Mutating a minibinder against a Campylobacterales ankyrin repeat protein

The target is an ankyrin repeat domain-containing protein from Campylobacterales.

Target sequence, possibly a single domain of the protein: MTQAIGNNYHNSHILEMAKEKLLLEEFLVKQSNLNERDSYGRNILYWAIKNRSQHNIKLLLKYNVDLMVENDLHALFHTISSNDADTFILLLNSNMTNINMRNKESQTLLMKAIEVESIEMVRHLINHGADLFSVDDNGNSPIDYAKKCKNINVFELVHYRILFEKIQTKKSA

Starting binder sequence: MSMKRLYIATEEDLQEYVTVLAREILAELGNEDNYRNVDEDELEAKVEARLDELEEKGGNVVEIPA

Computed backbone of the complex, before any changes:
């Protein structure tokens, strides 16, 4: 059920600021609205990423905003879905404890990055040790995702790295 | 054709050579339009054979397309 029109303005005050304005650090020190969520459960970081507000994103991260930006949606997966490689890399470097985290559909970050065909995110994940051989709940691995890509460069990046890793594993045994 | 020498000193150099070998072998196997339907076990085995051959000759320098 959607909220009444007359209540939108009041319930989303900081969320509206995050969409349209630079946040001021003094406003966040008060922390009065940092935990606010809209009627769909989306927090201020969700909207800062959606709007590509790099200043706001960095400031929110400094003040430990909740990285679960919607029910069952981690900010890292949100940046992949938004095709925002700069924010993805920023988040991954600043607070990542599990590069192999999974979303609700059992996809890893790497599988999702391949699915959206982001060469930059895929290369970053591979270079930082993302698991090349895990499978989702349907048995699909990163190579299975790569075979569906329209962009041959994404497919080749994944394919040749997996091939190399298989060969290196055999030789070091 | 334009060739260059690759000196294989690091894992990165070896990965570059494996990429070259895989492309060559896929071209030899490729009666199909793209690499997506290749027999992965056959590709892997052929790349391994080429690397084993290089190792047996004591090679650490190869020629690759420039």
């Amino acid at each position: 059920m959607t909220q009444a029109i007359g209540n939108n303005y009041h319930n989303s005050h900081i969320l509206e600021m995050a969409k349209e304005k630079l946040l001021l650090e003094e406003f966040l020190v008060k922390q009065s609205n940092l935990n606010e969520r809209d009627s769909y459960g989306r927090n201020i970081l969700y909207w800062a990423i959606k709007n590509r507000s790099q200043h706001n994103i960095k400031l929110l991260l400094k003040y430990n905003v909740d990285l679960m930006v919607e029910n069952d949606l981690h900010a890292l997966f949100h940046t992949i879905s938004s095709n925002d490689a700069d924010t993805f890399i920023l988040l991954l470097n600043s607070n990542m404890t599990n590069i192999n985290m999974r979303n609700k559909e059992s996809q890893t970050l790497l599988m999702k990055a391949i699915e959206v065909e982001s060469i930059e995110m895929v290369r970053h994940l591979i270079n930082h040790g993302a698991d090349l051989f895990s499978v989702d709940d349907n048995g699909n691995s990163p190579i299975d995702y790569a075979k569906k890509c329209k962009n041959i460069n994404v497919f080749e990046l994944v394919h040749y790295r997996i091939l190399f890793e298989k060969i290196q594993t055999k030789k070091s045994a | 054709m334009s060739m260059k020498r690759l000196y294989i000193a690091t894992e990165e150099d070896l990965q570059e050579y494996v990429t070259v070998l895989a492309r060559e072998i896929l071209a030899e196997l490729g009666n199909e339009d793209n690499y997506r339907n290749v027999d992965e076990d056959e590709l892997e085995a052929k790349v391994e054979a080429r690397l084993d051959e290089l190792e047996e000759k004591g090679g650490n320098v190869v020629e690759i397309p420039a």

Binding was never measured, and every structure and effect described here is a computed prediction.

The first variant of the binder is Leu26Ile/Arg36Gln. Leu26, in the binder's first helix, rests on the target's Tyr160. Arg36, in the loop that follows, lies against the target's Lys147 and hydrogen bonds to the backbone of Ala146, Lys147 and Cys149. The variant is predicted to bind about as well as the starting design, which remains the baseline. Ile26 still meets Tyr160, while Gln36 keeps the packing and backbone bond at Lys147 alone. Arginine's wider network therefore seems dispensable in this setting.

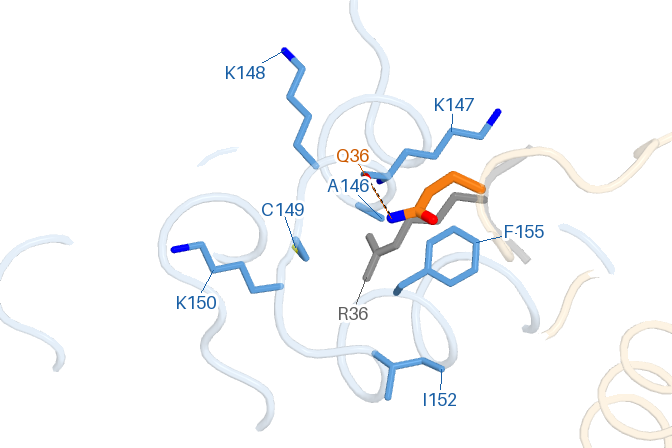
Arg36Gln beside target residues Ala146 to Lys150, Ile152 and Phe155, with the old side chain in gray, the new one in orange and the target's residues in blue. In every panel, a dashed line is a polar contact in that particular model; the description keeps to bonds found in a majority of the models.

Glu40Ala shortens a side chain in the binder's second helix that both hydrogen bonds to the target's His159 and packs against it. This mutation comes out behind in the prediction and is discarded. The complex cannot be modelled with confidence, so no new contacts can be read. Alanine has no polar group and little reach, and a lost hold on His159 is a plausible cause.

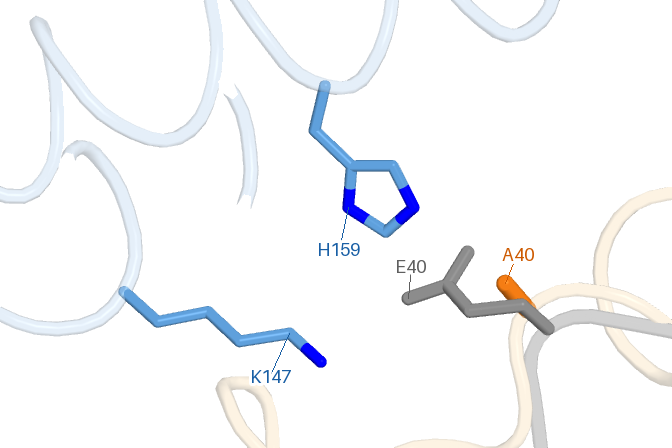
Glu40Ala with the target's Lys147 and His159.

Arg36Gln/Glu48Leu pairs the same loop mutation with one in the second helix, where Glu48 touches the target's Ile167 and Lys170 and forms a salt bridge with the lysine. Predicted binding is essentially unchanged, and the baseline stands. Gln36 again holds only Lys147. Leu48 keeps Ile167 but leaves Lys170, while the binder's Val18 picks up Ile167 and Glu44 packs against Lys170. Either the lost salt bridge is worth little or the added packing makes up for it.

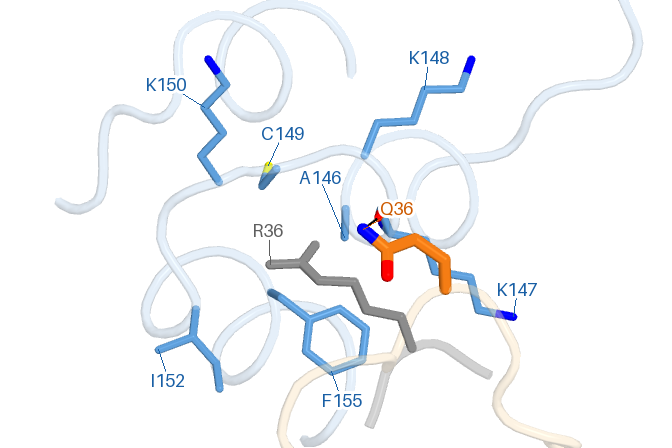
Arg36Gln with the target's Ala146 to Lys150, Ile152 and Phe155.

Glu40Thr/Leu43His replaces the glutamate bonded to the target's His159 and a leucine, one helical turn along, that sits on the target's Leu163. The prediction puts this variant level with the baseline, and it is not adopted. Thr40 packs against Phe155 and His159, and the hydrogen bond to His159 passes to His43. Elsewhere the binder gains contacts with Ile167, Gln168 and Lys171, but loses Leu26's packing on Tyr160, Arg36's bond to Lys147 and Glu44's salt bridge with Lys170. Glutamate at position 40 appears replaceable, perhaps provided that His159 stays both packed and bonded.

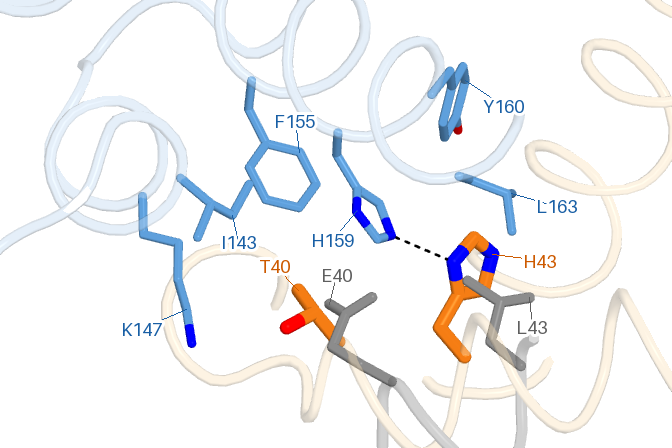
Glu40Thr/Leu43His among target residues including Phe155, His159, Tyr160 and Leu163.

Val18Ile/Leu43Phe enlarges a hydrophobic residue on each binder helix. Val18 lies against the target's Leu163 and Phe164, and Leu43 also meets Leu163. The result is a poorer predicted binder, so neither mutation is kept. No reliable arrangement of the complex emerges. Crowding around Leu163 is one possibility, but the effect cannot be assigned to either mutation alone.

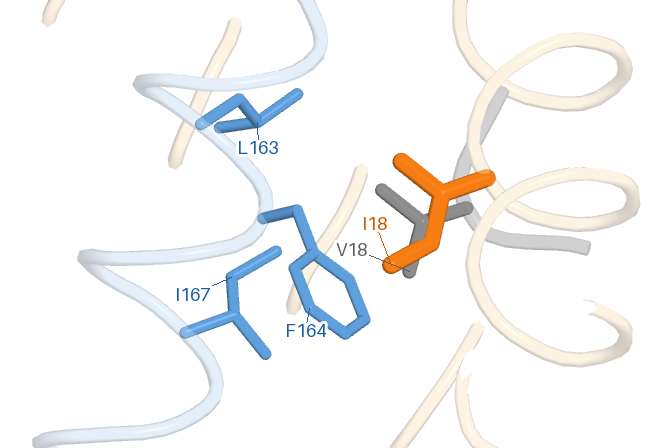
Val18Ile with the target's Leu163, Phe164 and Ile167.

Glu44Gln removes a charge from the second helix with almost no change of shape. The glutamate packs against the target's Leu163 and Lys166 and is salt-bridged to Lys170. This variant is predicted to bind more tightly and becomes the baseline. Gln44 retains Leu163 without the salt bridge or the Lys166 contact, so the contacts do not explain the gain. A neutral amide costs less to strip of water than a carboxylate, which may matter beside a leucine.

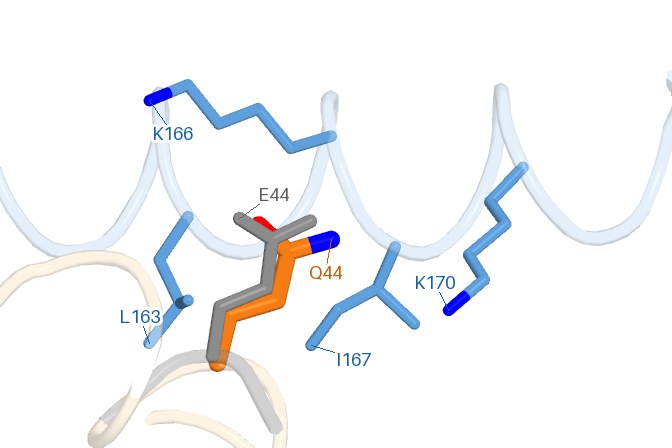
Glu44Gln with the target's Leu163, Lys166, Ile167 and Lys170.

Leu14Tyr/Gln15Val alters neighbors in the first helix that both lean on the target's Phe164. The pair falls behind the baseline in the prediction and is dropped. Both new residues still touch Phe164, but the binder's Glu11 loses a hydrogen bond to Gln168, and Leu26 comes away from Tyr160. A bulky tyrosine may shift the helix, or valine, which is a weak helix former, may unsettle it. The variant does not separate these explanations.

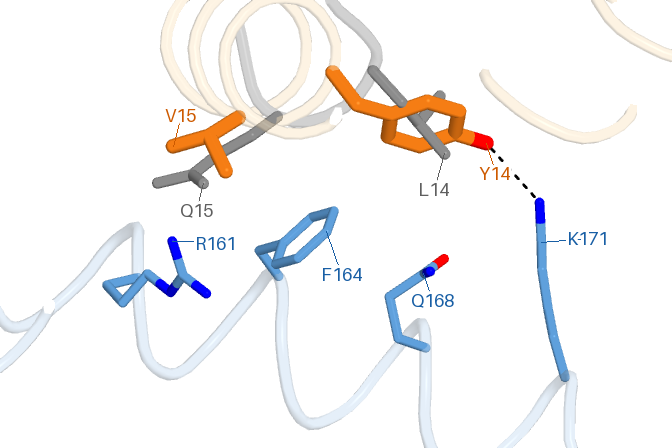
Leu14Tyr/Gln15Val with the target's Arg161, Phe164, Gln168 and Lys171.

Gln15Phe puts an aromatic ring in place of the glutamine that touches the target's Phe164. It is a better predicted binder, and the new baseline carries it along with Gln44. Phe15 spans Tyr160, Arg161 and Phe164, and the binder's Glu12 gains a salt bridge with Arg161. The likely reason is that a broad, flat side chain covers this aromatic patch, including the hydrocarbon stem of the arginine, more fully than glutamine can.

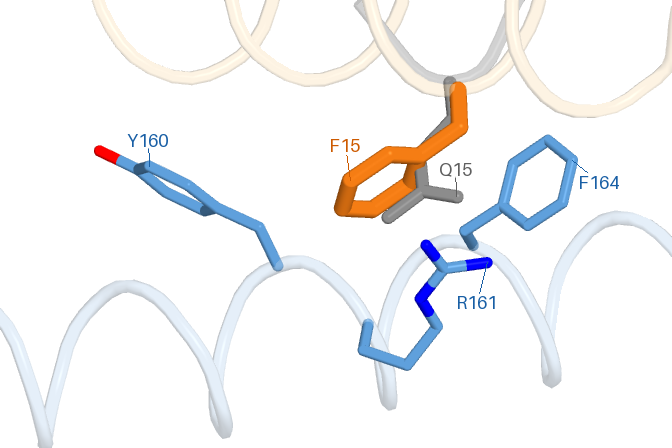
Gln15Phe with the target's Tyr160, Arg161 and Phe164.

Thr19Ser/Tyr35Pro changes the first helix and the loop together. Thr19 rests on the target's Tyr160, while Tyr35 in the current baseline only grazes Phe155 and His159. The variant comes out ahead in the prediction, and both mutations are carried forward. Ser19 keeps Tyr160, Pro35 settles against Phe155, and the binder's Leu51 reaches Ile167, although Arg23 no longer packs on Tyr160. Proline may stiffen the loop while offering its ring to an aromatic face, and serine may leave more room near Phe15. Neither can be credited separately.

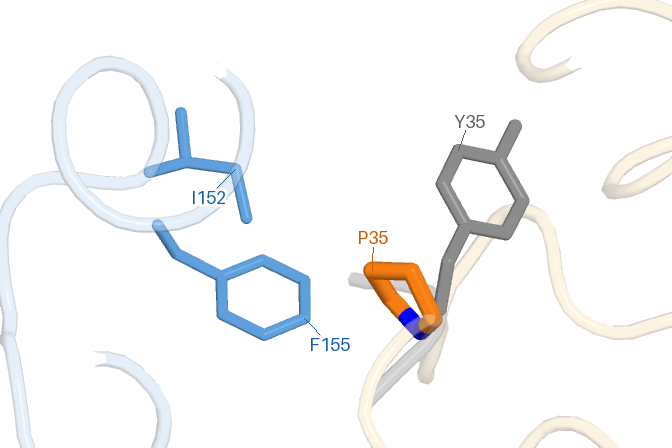
Tyr35Pro with the target's Ile152 and Phe155.

Leu43Ile swaps the leucine on the target's Leu163 for its isomer. Predicted binding is weaker, and leucine stays. Ile43 only brushes His159 and Leu163. The binder's Val18 gains Leu163, but Glu40 loses both its bond and its packing with His159, and Leu51 leaves Ile167. Isoleucine branches closer to the backbone, which probably changes how the second helix seats. Equal size and hydrophobicity do not ensure an equal fit.

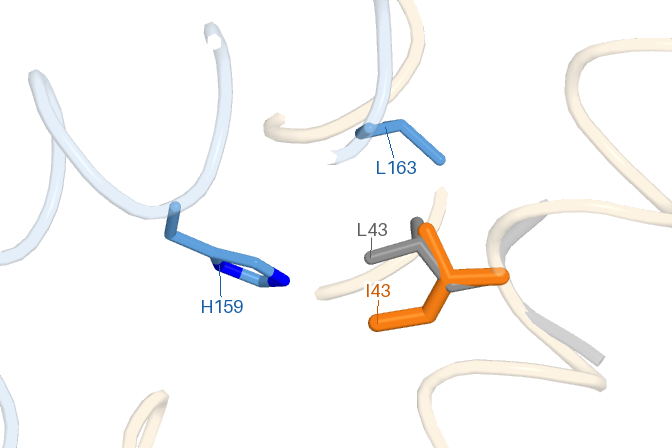
Leu43Ile with the target's His159 and Leu163.

Leu51Lys introduces a positive charge farther along the second helix, where leucine covers the target's Ile167. This is a poorer predicted binder than the baseline and is set aside. Lys51 ends up near the target's Lys171, and the binder's Gln44 trades contact with Ile167 for Lys166. Repulsion between like charges and reduced cover of Ile167 are both likely to contribute.

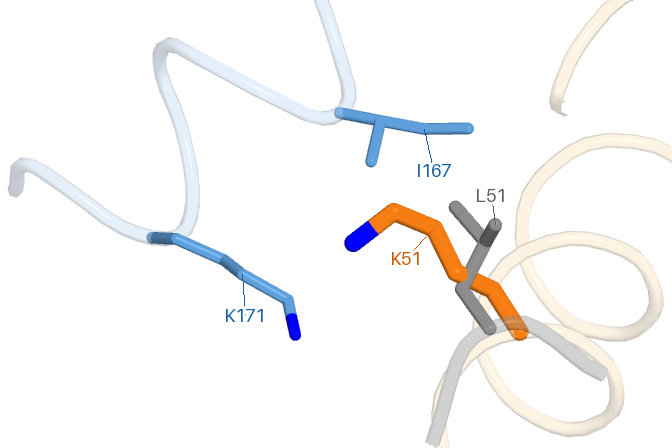
Leu51Lys with the target's Ile167 and Lys171.

Glu11Thr/Glu40Ser replaces a glutamate on each helix. Glu11 makes only glancing contact with the target's Phe164 and Gln168, whereas Glu40 is bonded to and packed against His159. The variant is predicted to bind more weakly, leaving the baseline as it is. Thr11 packs on Phe164, and Ser40 keeps the hydrogen bond to His159 but not the packing. The binder's Pro35 moves from Phe155 to Ile152, and Arg23 replaces Ser19 against Tyr160. Serine may be too small at position 40, as alanine seemed to be, although Thr11 could share the responsibility.

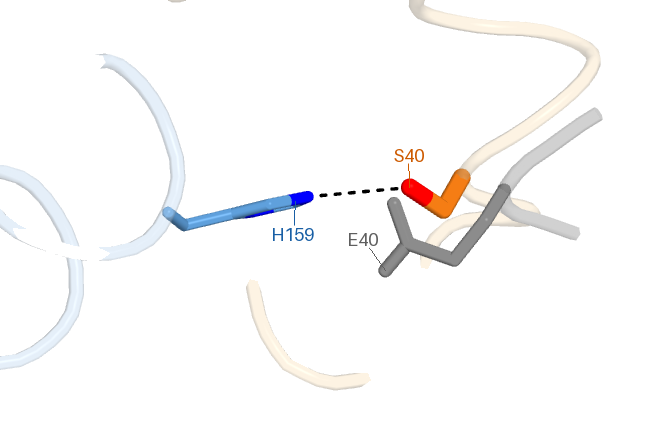
Glu40Ser with the target's His159.

Glu11Ser changes only the glutamate that skims the target's Phe164 and Gln168. It comes out neither ahead nor behind in the prediction and is not retained. Ser11 hardly reaches Phe164, and the binder's Leu51 slips off Ile167 without evident cost. Position 11 appears peripheral. This points toward Ser40 as the liability in the preceding variant, without proving it, since threonine and serine differ.

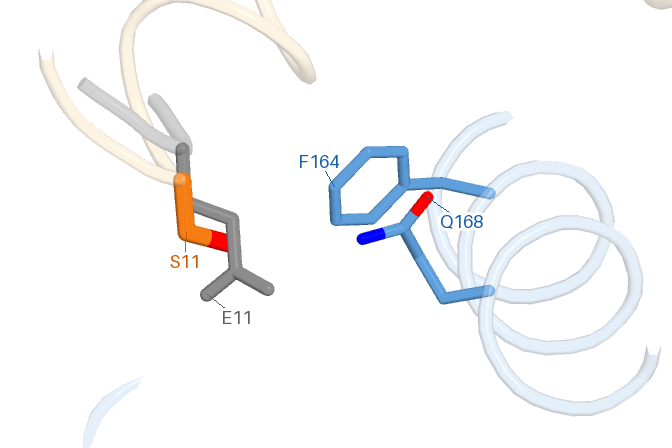
Glu11Ser with the target's Phe164 and Gln168.

Val38Tyr places a large ring at a loop position where valine scarcely meets the target's His159. In the prediction it trails the baseline, which keeps its valine. Tyr38 packs against His159 and hydrogen bonds to it, and the binder's Arg23 regains Tyr160. However, Glu40 loses its packing on His159, Pro35 leaves Phe155, and Leu51 leaves Ile167. The tyrosine seems to win its contacts by displacing ones that are worth more.

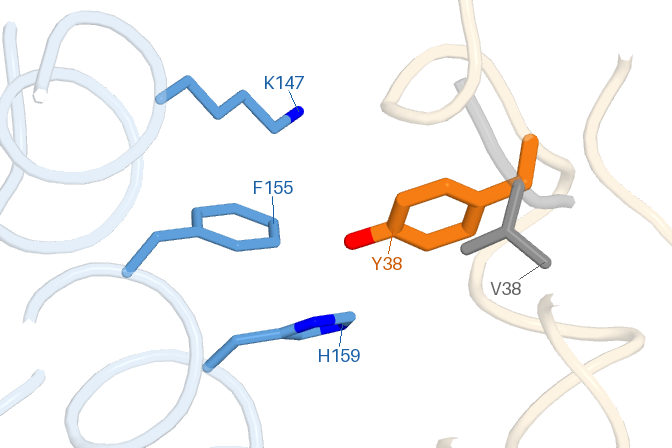
Val38Tyr with the target's Lys147, Phe155 and His159.

Leu26Ile, now on its own, alters the leucine lying against the target's Tyr160. There is no appreciable change in predicted binding, so the baseline is kept. Ile26 makes only marginal contact with His159 and Tyr160, while the binder's Arg23 again packs on the tyrosine. With several binder residues around that ring, a looser fit at this position may be easy to absorb.

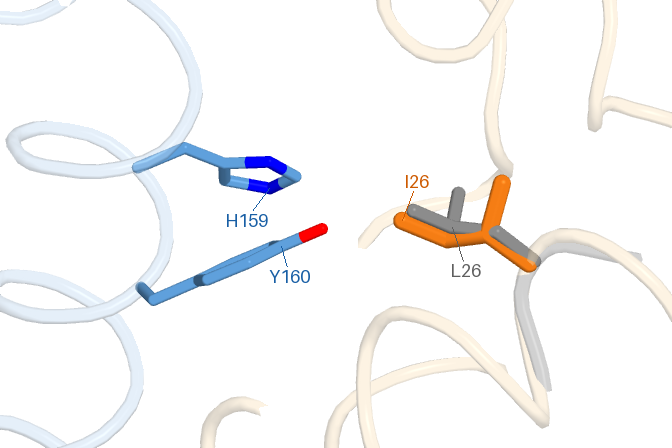
Leu26Ile with the target's His159 and Tyr160.

Glu11Gln neutralizes the glutamate at the fringe of the target's Phe164 and Gln168. The variant ties with the baseline in the prediction and is not taken up. Gln11 forms a hydrogen bond with Gln168, but an exposed bond of this kind probably does little more than replace bonds to water.

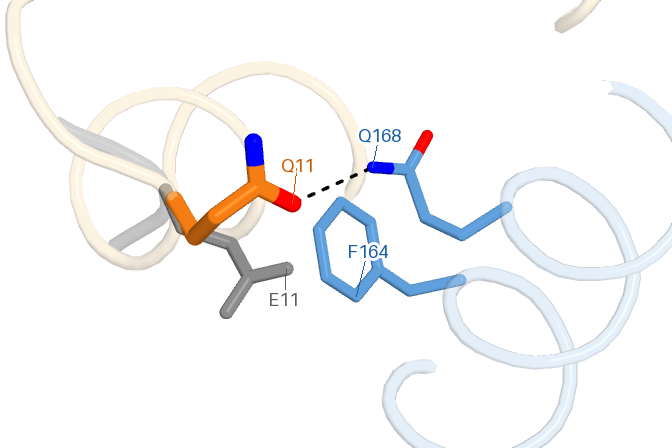
Glu11Gln with the target's Phe164 and Gln168.

Val18Tyr enlarges the first-helix valine that sits against the target's Phe164. It is predicted to bind more weakly and is rejected. Tyr18 keeps Phe164, adds Ile167 and hydrogen bonds to Gln168, so the contacts alone do not account for the result. The position may have little room to spare, which would also fit the earlier variant containing Val18Ile.

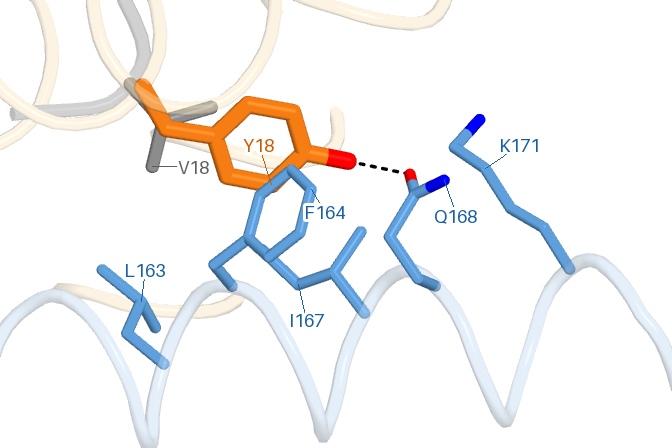
Val18Tyr with the target's Leu163, Phe164, Ile167, Gln168 and Lys171.

The best design overall is Gln15Phe/Thr19Ser/Tyr35Pro/Glu44Gln. It is a far better predicted binder than the starting design, and its interface is modelled with confidence.

Final binder sequence: MSMKRLYIATEEDLFEYVSVLAREILAELGNEDNPRNVDEDELQAKVEARLDELEEKGGNVVEIPA

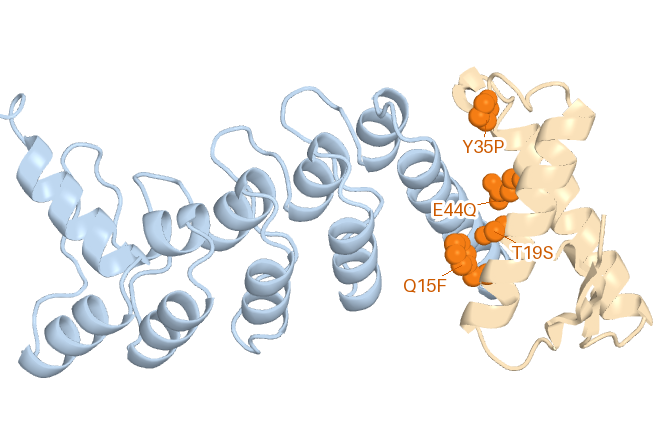
The whole final complex, with the target in pale blue, the binder in pale orange and the side chains that differ from the start as orange spheres.

Against this target, the predictions favor close packing along the helical face that runs from Phe155 to Ile167. On the binder's first helix, that means an aromatic side chain at position 15 across the target's Tyr160, Arg161 and Phe164, with Leu14 and a compact Val18 on Phe164, and small residues at 19 and 22 on Tyr160. The binder's Glu12 and Arg23 add salt bridges to Arg161 and Glu156. In the loop, proline at 35, favored together with Ser19, meets Phe155, and either arginine or glutamine at 36 holds the target's backbone at Lys147.

On the second helix, the predictions favor a residue at 40 large enough to pack on the target's His159, with a hydrogen bond to that histidine preserved. They prefer leucine to isoleucine at 43 and neutral glutamine to glutamate at 44, both against Leu163, with Val47 and Leu51 covering Ile167. Positions 11, 26 and 48 tolerate the substitutions tried. The changes to avoid are very small residues at 40, tyrosine at 18 or 38, and a positive charge at 51 beside the target's Lys171. Added hydrogen bonds bring no predicted benefit here when they lie at the rim or displace existing packing.